Substitutions in a nanobody against a bacterial nucleotidyl transferase domain

The surface this nanobody covers combines the face of a helix, a neighbouring pair of strands and nearby loops, with charged side chains scattered among nonpolar ones. It belongs to the target, a bacterial polymerase nucleotidyl transferase domain-containing protein. No experiment stands behind the structures or binding outcomes described here; all are computed predictions.

Target sequence: MKKTPNISLKEIEKYSREIAEKFHPEQIILFGSHAYGEATPDSDVDLLVVMEFVGRPVDKSYEIRRSTKSPFPLDLLVRRPSDLQRRIELGDFFLKEIMERGKVLL

Starting nanobody: QVQLVESGGGLVQVGGSLRLSCVVSGSIFSDYYVGWYRQAPGKRREMVADIFPDGDTYYAGSVKGRFTISRDNAKKTSYLQMNNVKPEDTGVYYCRLQPEKGYWGQGTQVTVSS

The two are predicted to dock like this:
Amino acid sequence: MKKTPNISLKEIEKYSREIAEKFHPEQIILFGSHAYGEATPDSDVDLLVVMEFVGRPVDKSYEIRRSTKSPFPLDLLVRRPSDLQRRIELGDFFLKEIMERGKVLL
Amino acid sequence: QVQLVESGGGLVQVGGSLRLSCVVSGSIFSDYYVGWYRQAPGKRREMVADIFPDGDTYYAGSVKGRFTISRDNAKKTSYLQMNNVKPEDTGVYYCRLQPEKGYWGQGTQVTVSS
């Protein structure tokens, strides 16, 4: 019987170091099933990159994606520290869960 | 609501060609890049190719030179042209729309036979 392997934390950390080297974020936080102990072989890797940048978060995410080589399916969220704090104060449960349950990689 | 529908999968002989399509609805397609992924039995889903909004492309080493990704923003469609297919190309092929929130299609089966 063949078992499909999960994406390892070591692989995720290696990719996160590439982001750190190229973009110098304040934080990189692993969230979702890989952070919460619920991952399956089909689970996306979910990363929140906290950094300063100009323009839309989606455009910065695009810039990071084209500048790095993710070996796995990846959801890459980028947020400014102030915008992250503001959304949490406004009651954004999704971002609150990331900050509460996520695994800080950087 | 964003929906992605893959098509064009099926049986193809080793060395043959097949073209997959991914039609997107419910999004501003031109703002997003499209990724094609595949999953073989017993393996993790792996990246095959990306095409960015400006048309720039990136390929996994295992398919470089054999597969070509393209997009037609007017039709909200991405194509994966698979040439000189090999048995290891067998799997379920998925398209994905990004950057931040990933949207997946349901997949289309490609089976390479000798």

Residues are numbered sequentially along each chain, without an antibody numbering scheme. In the starting model, the binder's CDR1 and CDR2 meet the target helix carrying Y62, R65 and R66, CDR3 lies along the target strand from L74 to R79, and the framework reaches target E11, D42, D44 and P73. Each trial makes a substitution in the incumbent, the best design so far, and is compared with it.

Trial 1 is D54N, in the binder's CDR2, where the aspartate forms a salt bridge with target R66. After D54N, the binder is predicted to bind more loosely. The variant has no reliable modelled position on the target, so its contacts cannot be read. Asparagine keeps roughly the size of aspartate but drops the charge, which suggests that the charge matters opposite R66. The starting design remains the incumbent.

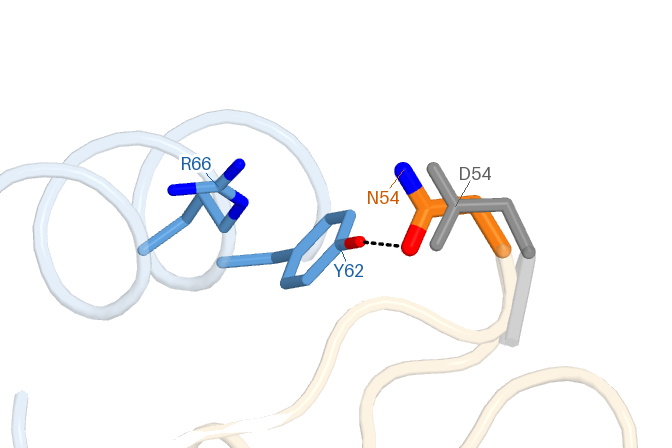
D54N beside target Y62 and R66, with the old side chain in gray, the new one in orange and target residues in blue. In every panel, a dashed line is a polar contact in that particular model; the description keeps to bonds found in a majority of the models.

Trial 2, D54L, replaces the same partner of target R66 with a hydrocarbon side chain. In the presence of D54L, predicted binding appears greatly diminished, and the model settles on no dependable complex. Leucine offers the arginine neither a charge nor a hydrogen bond acceptor, which may be why it fares worse than asparagine. D54 stays.

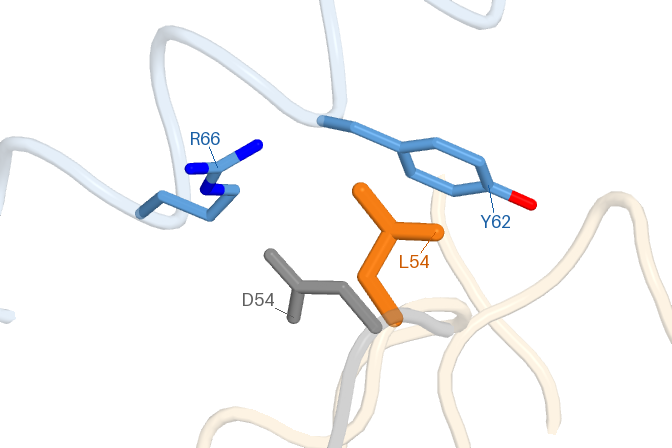
D54L with target Y62 and R66.

Trial 3 is F52I, also in CDR2. The phenylalanine rests against target Y62 and R66. It seems from the prediction that the F52I variant binds far less strongly than the incumbent. Its placement is too uncertain to interpret. A flat ring can lie against both a tyrosine and an arginine, and the smaller, branched isoleucine probably cannot supply that surface. F52 is retained.

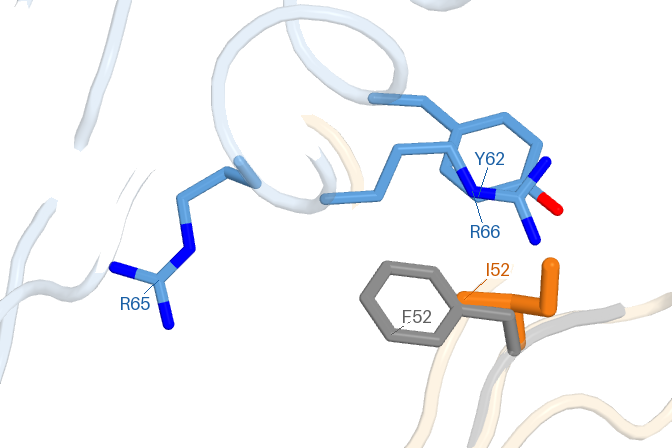
F52I, overlaid on the earlier design's pose, with target Y62, R65 and R66.

Trial 4 is E100L, in CDR3. The binder's glutamate makes a salt bridge with target R79, hydrogen bonds to the backbone of target V58, and leans on target V58 and L77. After E100L, the binder is expected to bind much more loosely, and no trustworthy arrangement emerges. Leucine could in principle keep the nonpolar packing, so the missing carboxylate is the probable cause. The substitution is dropped.

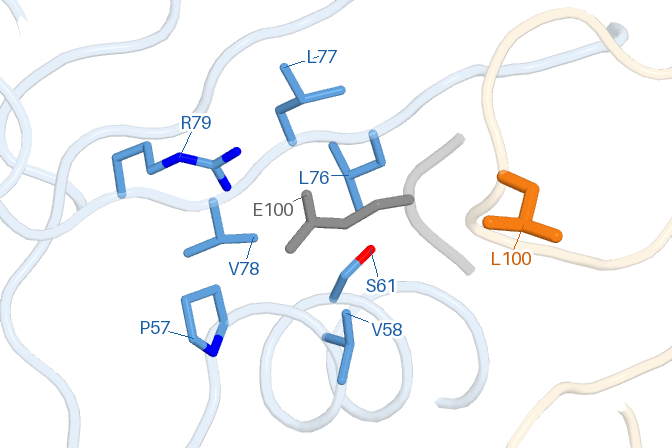
E100L, overlaid on the earlier design's pose, with nearby target residues including V58, L77 and R79.

Trial 5, E100G, removes the side chain that reaches target V58, L77 and R79. With E100G present, modelled binding appears sharply diminished, again without a well-defined complex. Glycine gives up the packing and the charge and may also loosen the loop. Since both replacements do badly, the shared loss of the acid is the simplest explanation. E100 stays.

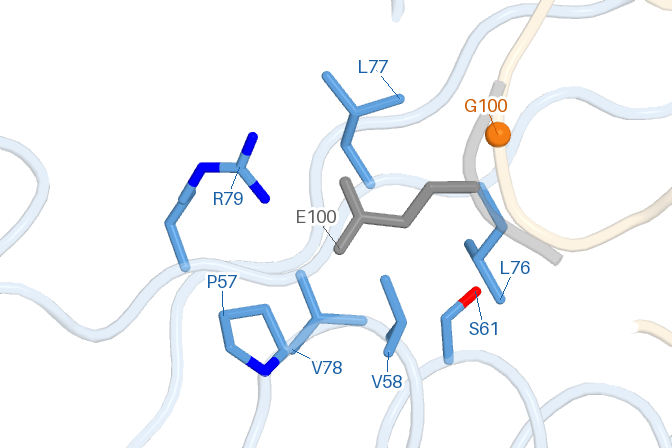
E100G, overlaid on the earlier design's pose, with nearby target residues including V58, L77 and R79.

Trial 6 is Q98T, in CDR3, where the glutamine hydrogen bonds to the backbone of target L74. The Q98T variant is predicted to bind more strongly than the incumbent. T98 instead uses its own backbone to hydrogen bond to target Y62. Elsewhere, binder Y33 loses its hydrogen bond and packing with target R65, binder R44 leaves target P5, and binder R96 comes close to the like charge of R65. Those changes hardly explain a gain, though a shorter side chain may let the loop sit better against the helix. Q98T is carried forward.

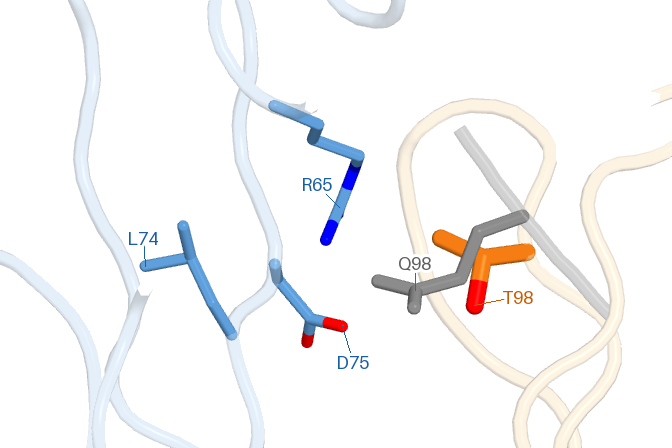
Q98T with target R65, L74 and D75.

Trial 7 is Y58E, in CDR2, where the binder's tyrosine lies against target K69. After Y58E, the binder is predicted to bind more loosely. The glutamate only grazes target R66 and forms no salt bridge, while binder F52 loses contact with target R65 and binder K101 with target D75. An acid might seem suited to this basic patch, but the binder already has D54 and D56 nearby, and another negative charge without a partner may be a burden. The incumbent is unchanged.

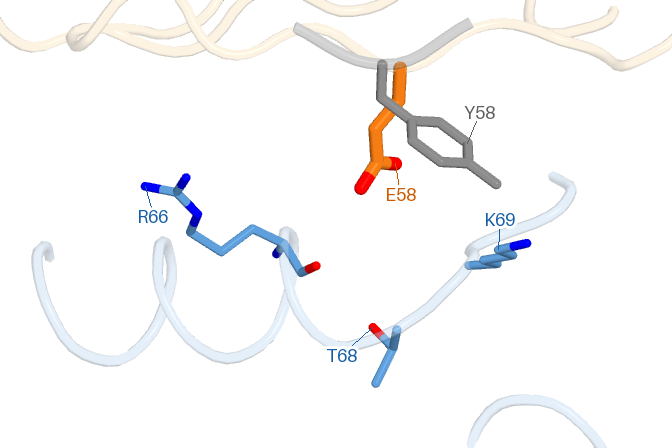
Y58E with target R66, T68 and K69.

Trial 8 is Y33L, in CDR1. In the incumbent, this tyrosine packs against target Y62 and hydrogen bonds to it through the binder's backbone. In the presence of Y33L, predicted binding appears greatly enhanced. Leucine keeps both interactions and also touches target R65, and binder Y58 now rests on target R66. The tyrosine had already lost its hold on R65 with Q98T, so a more compact nonpolar side chain plausibly fits this space better. The incumbent becomes Y33L/Q98T.

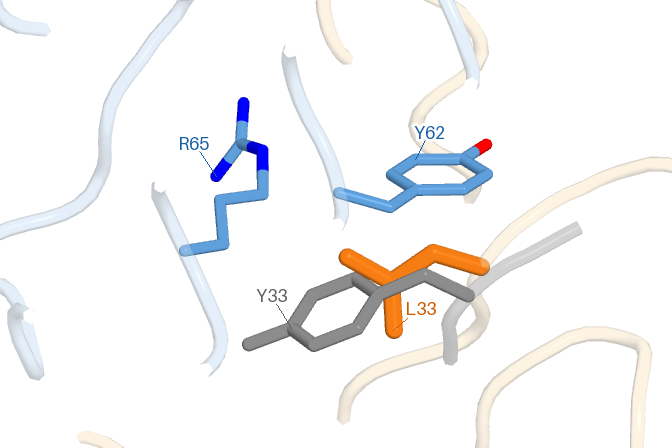
Y33L with target Y62 and R65.

Trial 9 is Y58K, replacing the binder tyrosine that now sits against target R66. In the model, the Y58K variant seems to bind about as strongly as the incumbent. The lysine hydrogen bonds to the backbone of target R65, R66 and T68, near the end of the helix. These bonds may only offset the lost ring and the cost of bringing a positive charge to a basic patch. Y58 is kept.

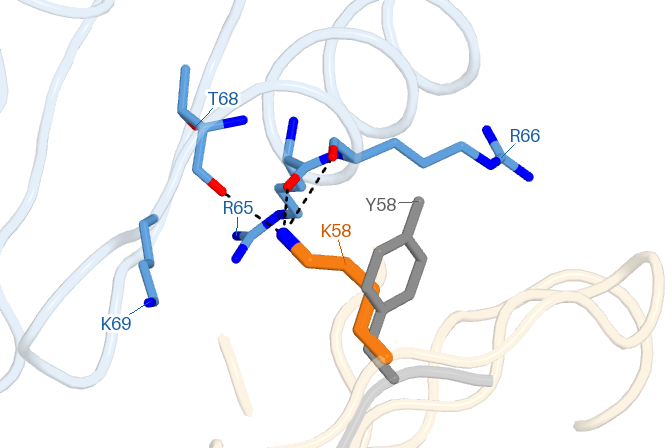
Y58K with target R65, R66, T68 and K69.

Trial 10 is I28T, at a CDR1 position that makes no lasting contact with the target. After I28T, the binder is predicted to bind more tightly. The threonine does not engage the target either, and the only new contact is binder Y58 returning to target K69. The contacts do not explain the gain; an indirect effect on the shape of CDR1 is possible. The incumbent becomes I28T/Y33L/Q98T.

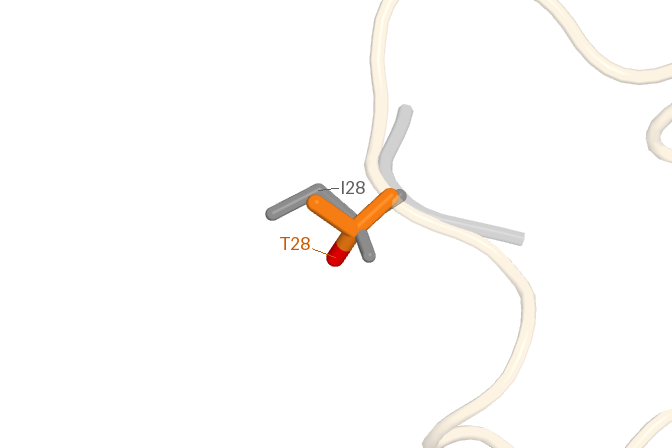
I28T, with no target residue near enough to be drawn.

Trial 11, Y58V, shortens the binder side chain lying on target K69. With Y58V present, computed binding appears unaffected. The valine has no persistent contact with the target, so the tyrosine's packing probably contributes little. This also suggests that the earlier glutamate suffered from its charge more than from the missing ring. The incumbent stands.

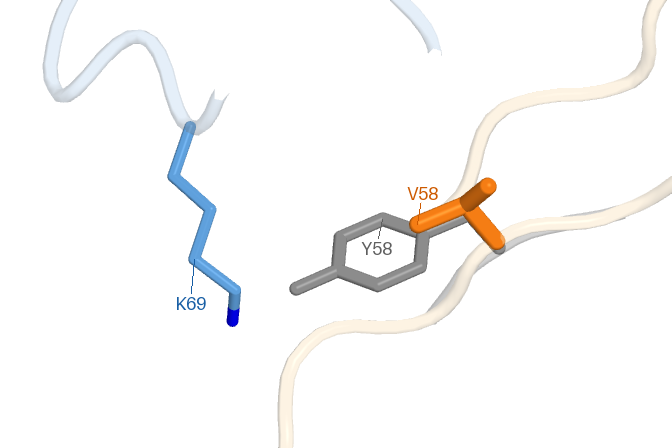
Binder Y58V with target K69.

Trial 12 is F52L, at the binder ring that covers target Y62 and R66. The F52L variant is expected to bind far less strongly than the incumbent, and it cannot be placed on the target with confidence. Leucine branches at a different carbon from isoleucine, yet both do badly. The position therefore seems to need the size or flat aromatic face of phenylalanine, beyond simple hydrophobicity. F52 stays.

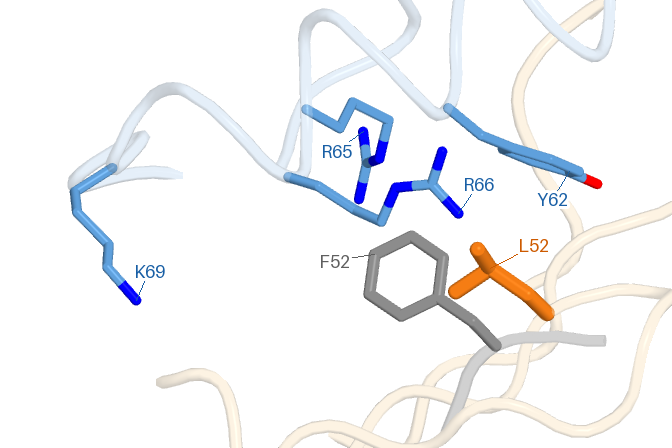
F52L with target Y62, R65, R66 and K69.

Trial 13 is K101G, in CDR3, where the lysine packs against target D75. After K101G, the binder is predicted to bind much more loosely, and no credible complex is found. One packing contact seems too little to account for so large a loss. Removing a positive charge near D75 may contribute, as may the flexibility of consecutive glycines at binder positions 101 and 102. K101 is retained.

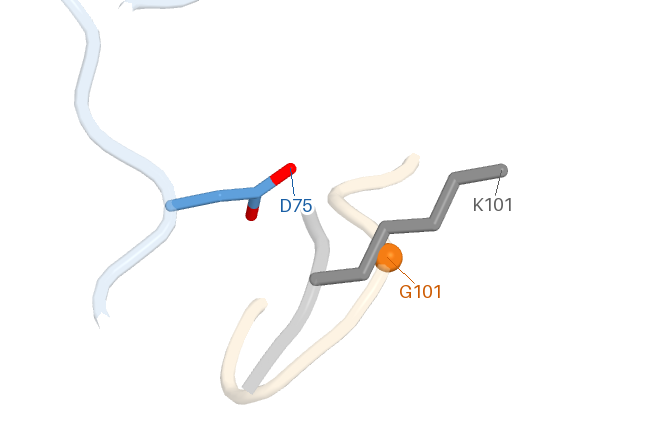
K101G with target D75.

Trial 14 is D31N, in CDR1, where the aspartate only brushes target R56 and Y62. In the presence of D31N, predicted binding appears unchanged. The asparagine keeps a faint contact with Y62 alone. The same exchange was costly at binder position 54, but D31 has no salt bridge to lose, which probably explains the difference. The substitution is not adopted.

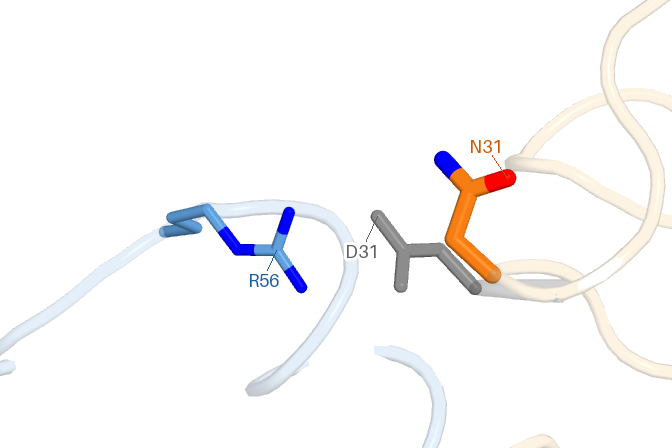
D31N with target R56.

Trial 15 is L33V. The binder's leucine lies against target Y62, with its backbone hydrogen bonded to that residue. It seems from the prediction that the L33V variant binds far less strongly than the incumbent. Valine still touches Y62, but the hydrogen bond disappears, as does the contact of binder Y58 with target K69. Valine is shorter and branches next to the backbone, which may spoil the fit. With tyrosine also less favored, the site appears to select for size and shape. L33 stays.

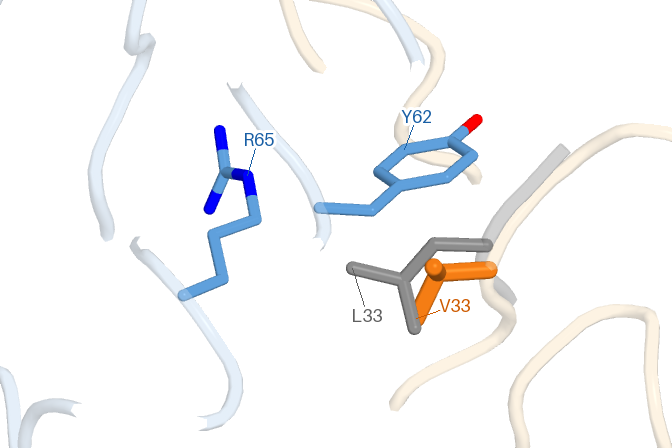
L33V with target Y62 and R65.

Trial 16 is T98F, at the CDR3 residue whose backbone hydrogen bonds to target Y62. After T98F, the binder is expected to bind more loosely. Phenylalanine keeps that bond and adds packing on target R65, while binder R96 moves away from the like charge of R65. However, R96 also leaves target P73, and binder E100 loses its backbone-to-backbone hydrogen bond with target L76. The bulky ring probably shifts CDR3 along the target strand, costing more than it adds. T98 is kept.

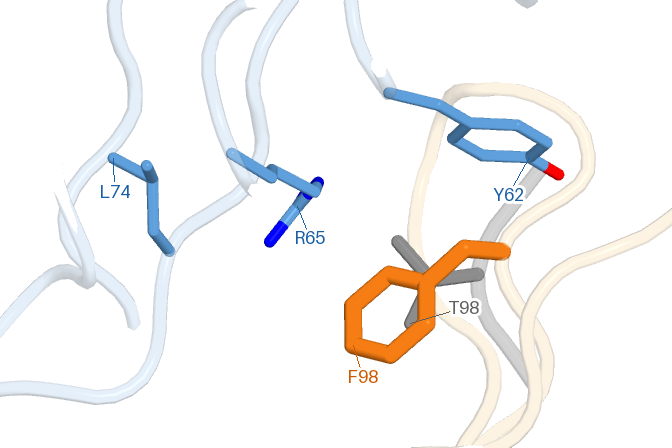
T98F with target Y62, R65 and L74.

Trial 17, D54T, puts a small polar residue in place of the binder aspartate paired with target R66. With D54T present, modelled binding appears diminished. The threonine makes no stable contact with the target, and binder D56 loses its own salt bridge to R66. The two aspartates seem to hold the arginine together, in keeping with the losses for asparagine and leucine at position 54. D54 stays.

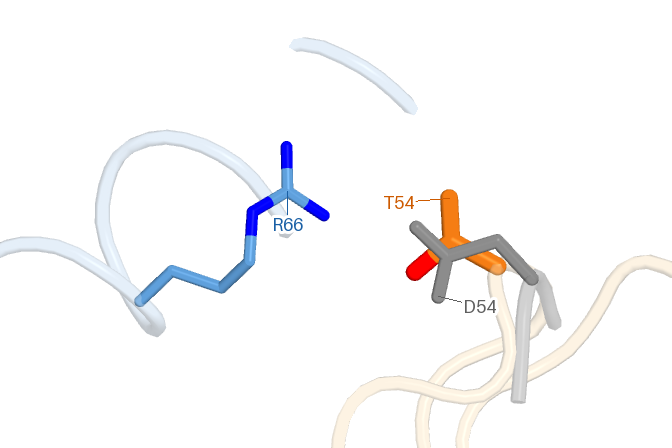
D54T with target R66.

The best design overall is I28T/Y33L/Q98T. It is predicted to bind far better than the starting nanobody, and its interface is modelled with confidence.

Final nanobody: QVQLVESGGGLVQVGGSLRLSCVVSGSTFSDYLVGWYRQAPGKRREMVADIFPDGDTYYAGSVKGRFTISRDNAKKTSYLQMNNVKPEDTGVYYCRLTPEKGYWGQGTQVTVSS

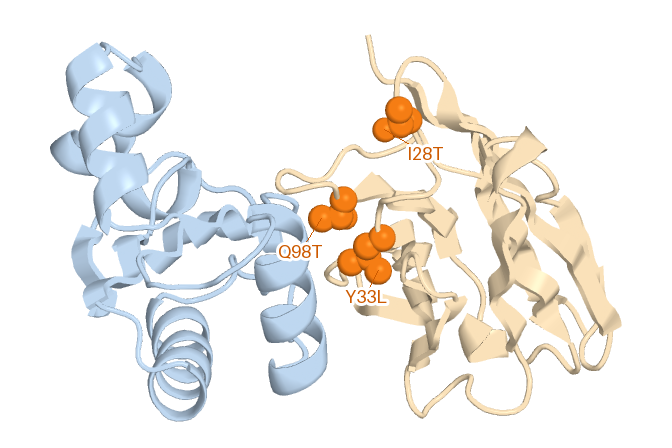
The final complex, with the target in pale blue, the binder in pale orange and the side chains changed by I28T/Y33L/Q98T as orange spheres.

On the target helix, the predictions favor a binder that surrounds Y62 and pairs acids with R66. That means an aromatic ring at binder position 52, leucine at 33, a small residue such as threonine at 98, and aspartate at 54 alongside D56. Along the target strand, they favor glutamate at binder position 100, facing target R79, and lysine at 101, against target D75. Binder R96 also forms salt bridges with target D44 and D75, and binder Q39, R44 and W104 meet target D42, E11 and P73 respectively, though no trial tests these positions.

At the margins, threonine is favored over isoleucine at binder position 28 for reasons that remain unclear, position 31 accepts asparagine, and position 58 accepts lysine or valine. The predictions argue against removing the acids at binder positions 54 and 100, and against isoleucine or leucine at 52, valine at 33, a bulky ring at 98, glycine at 101 and an added acid at 58.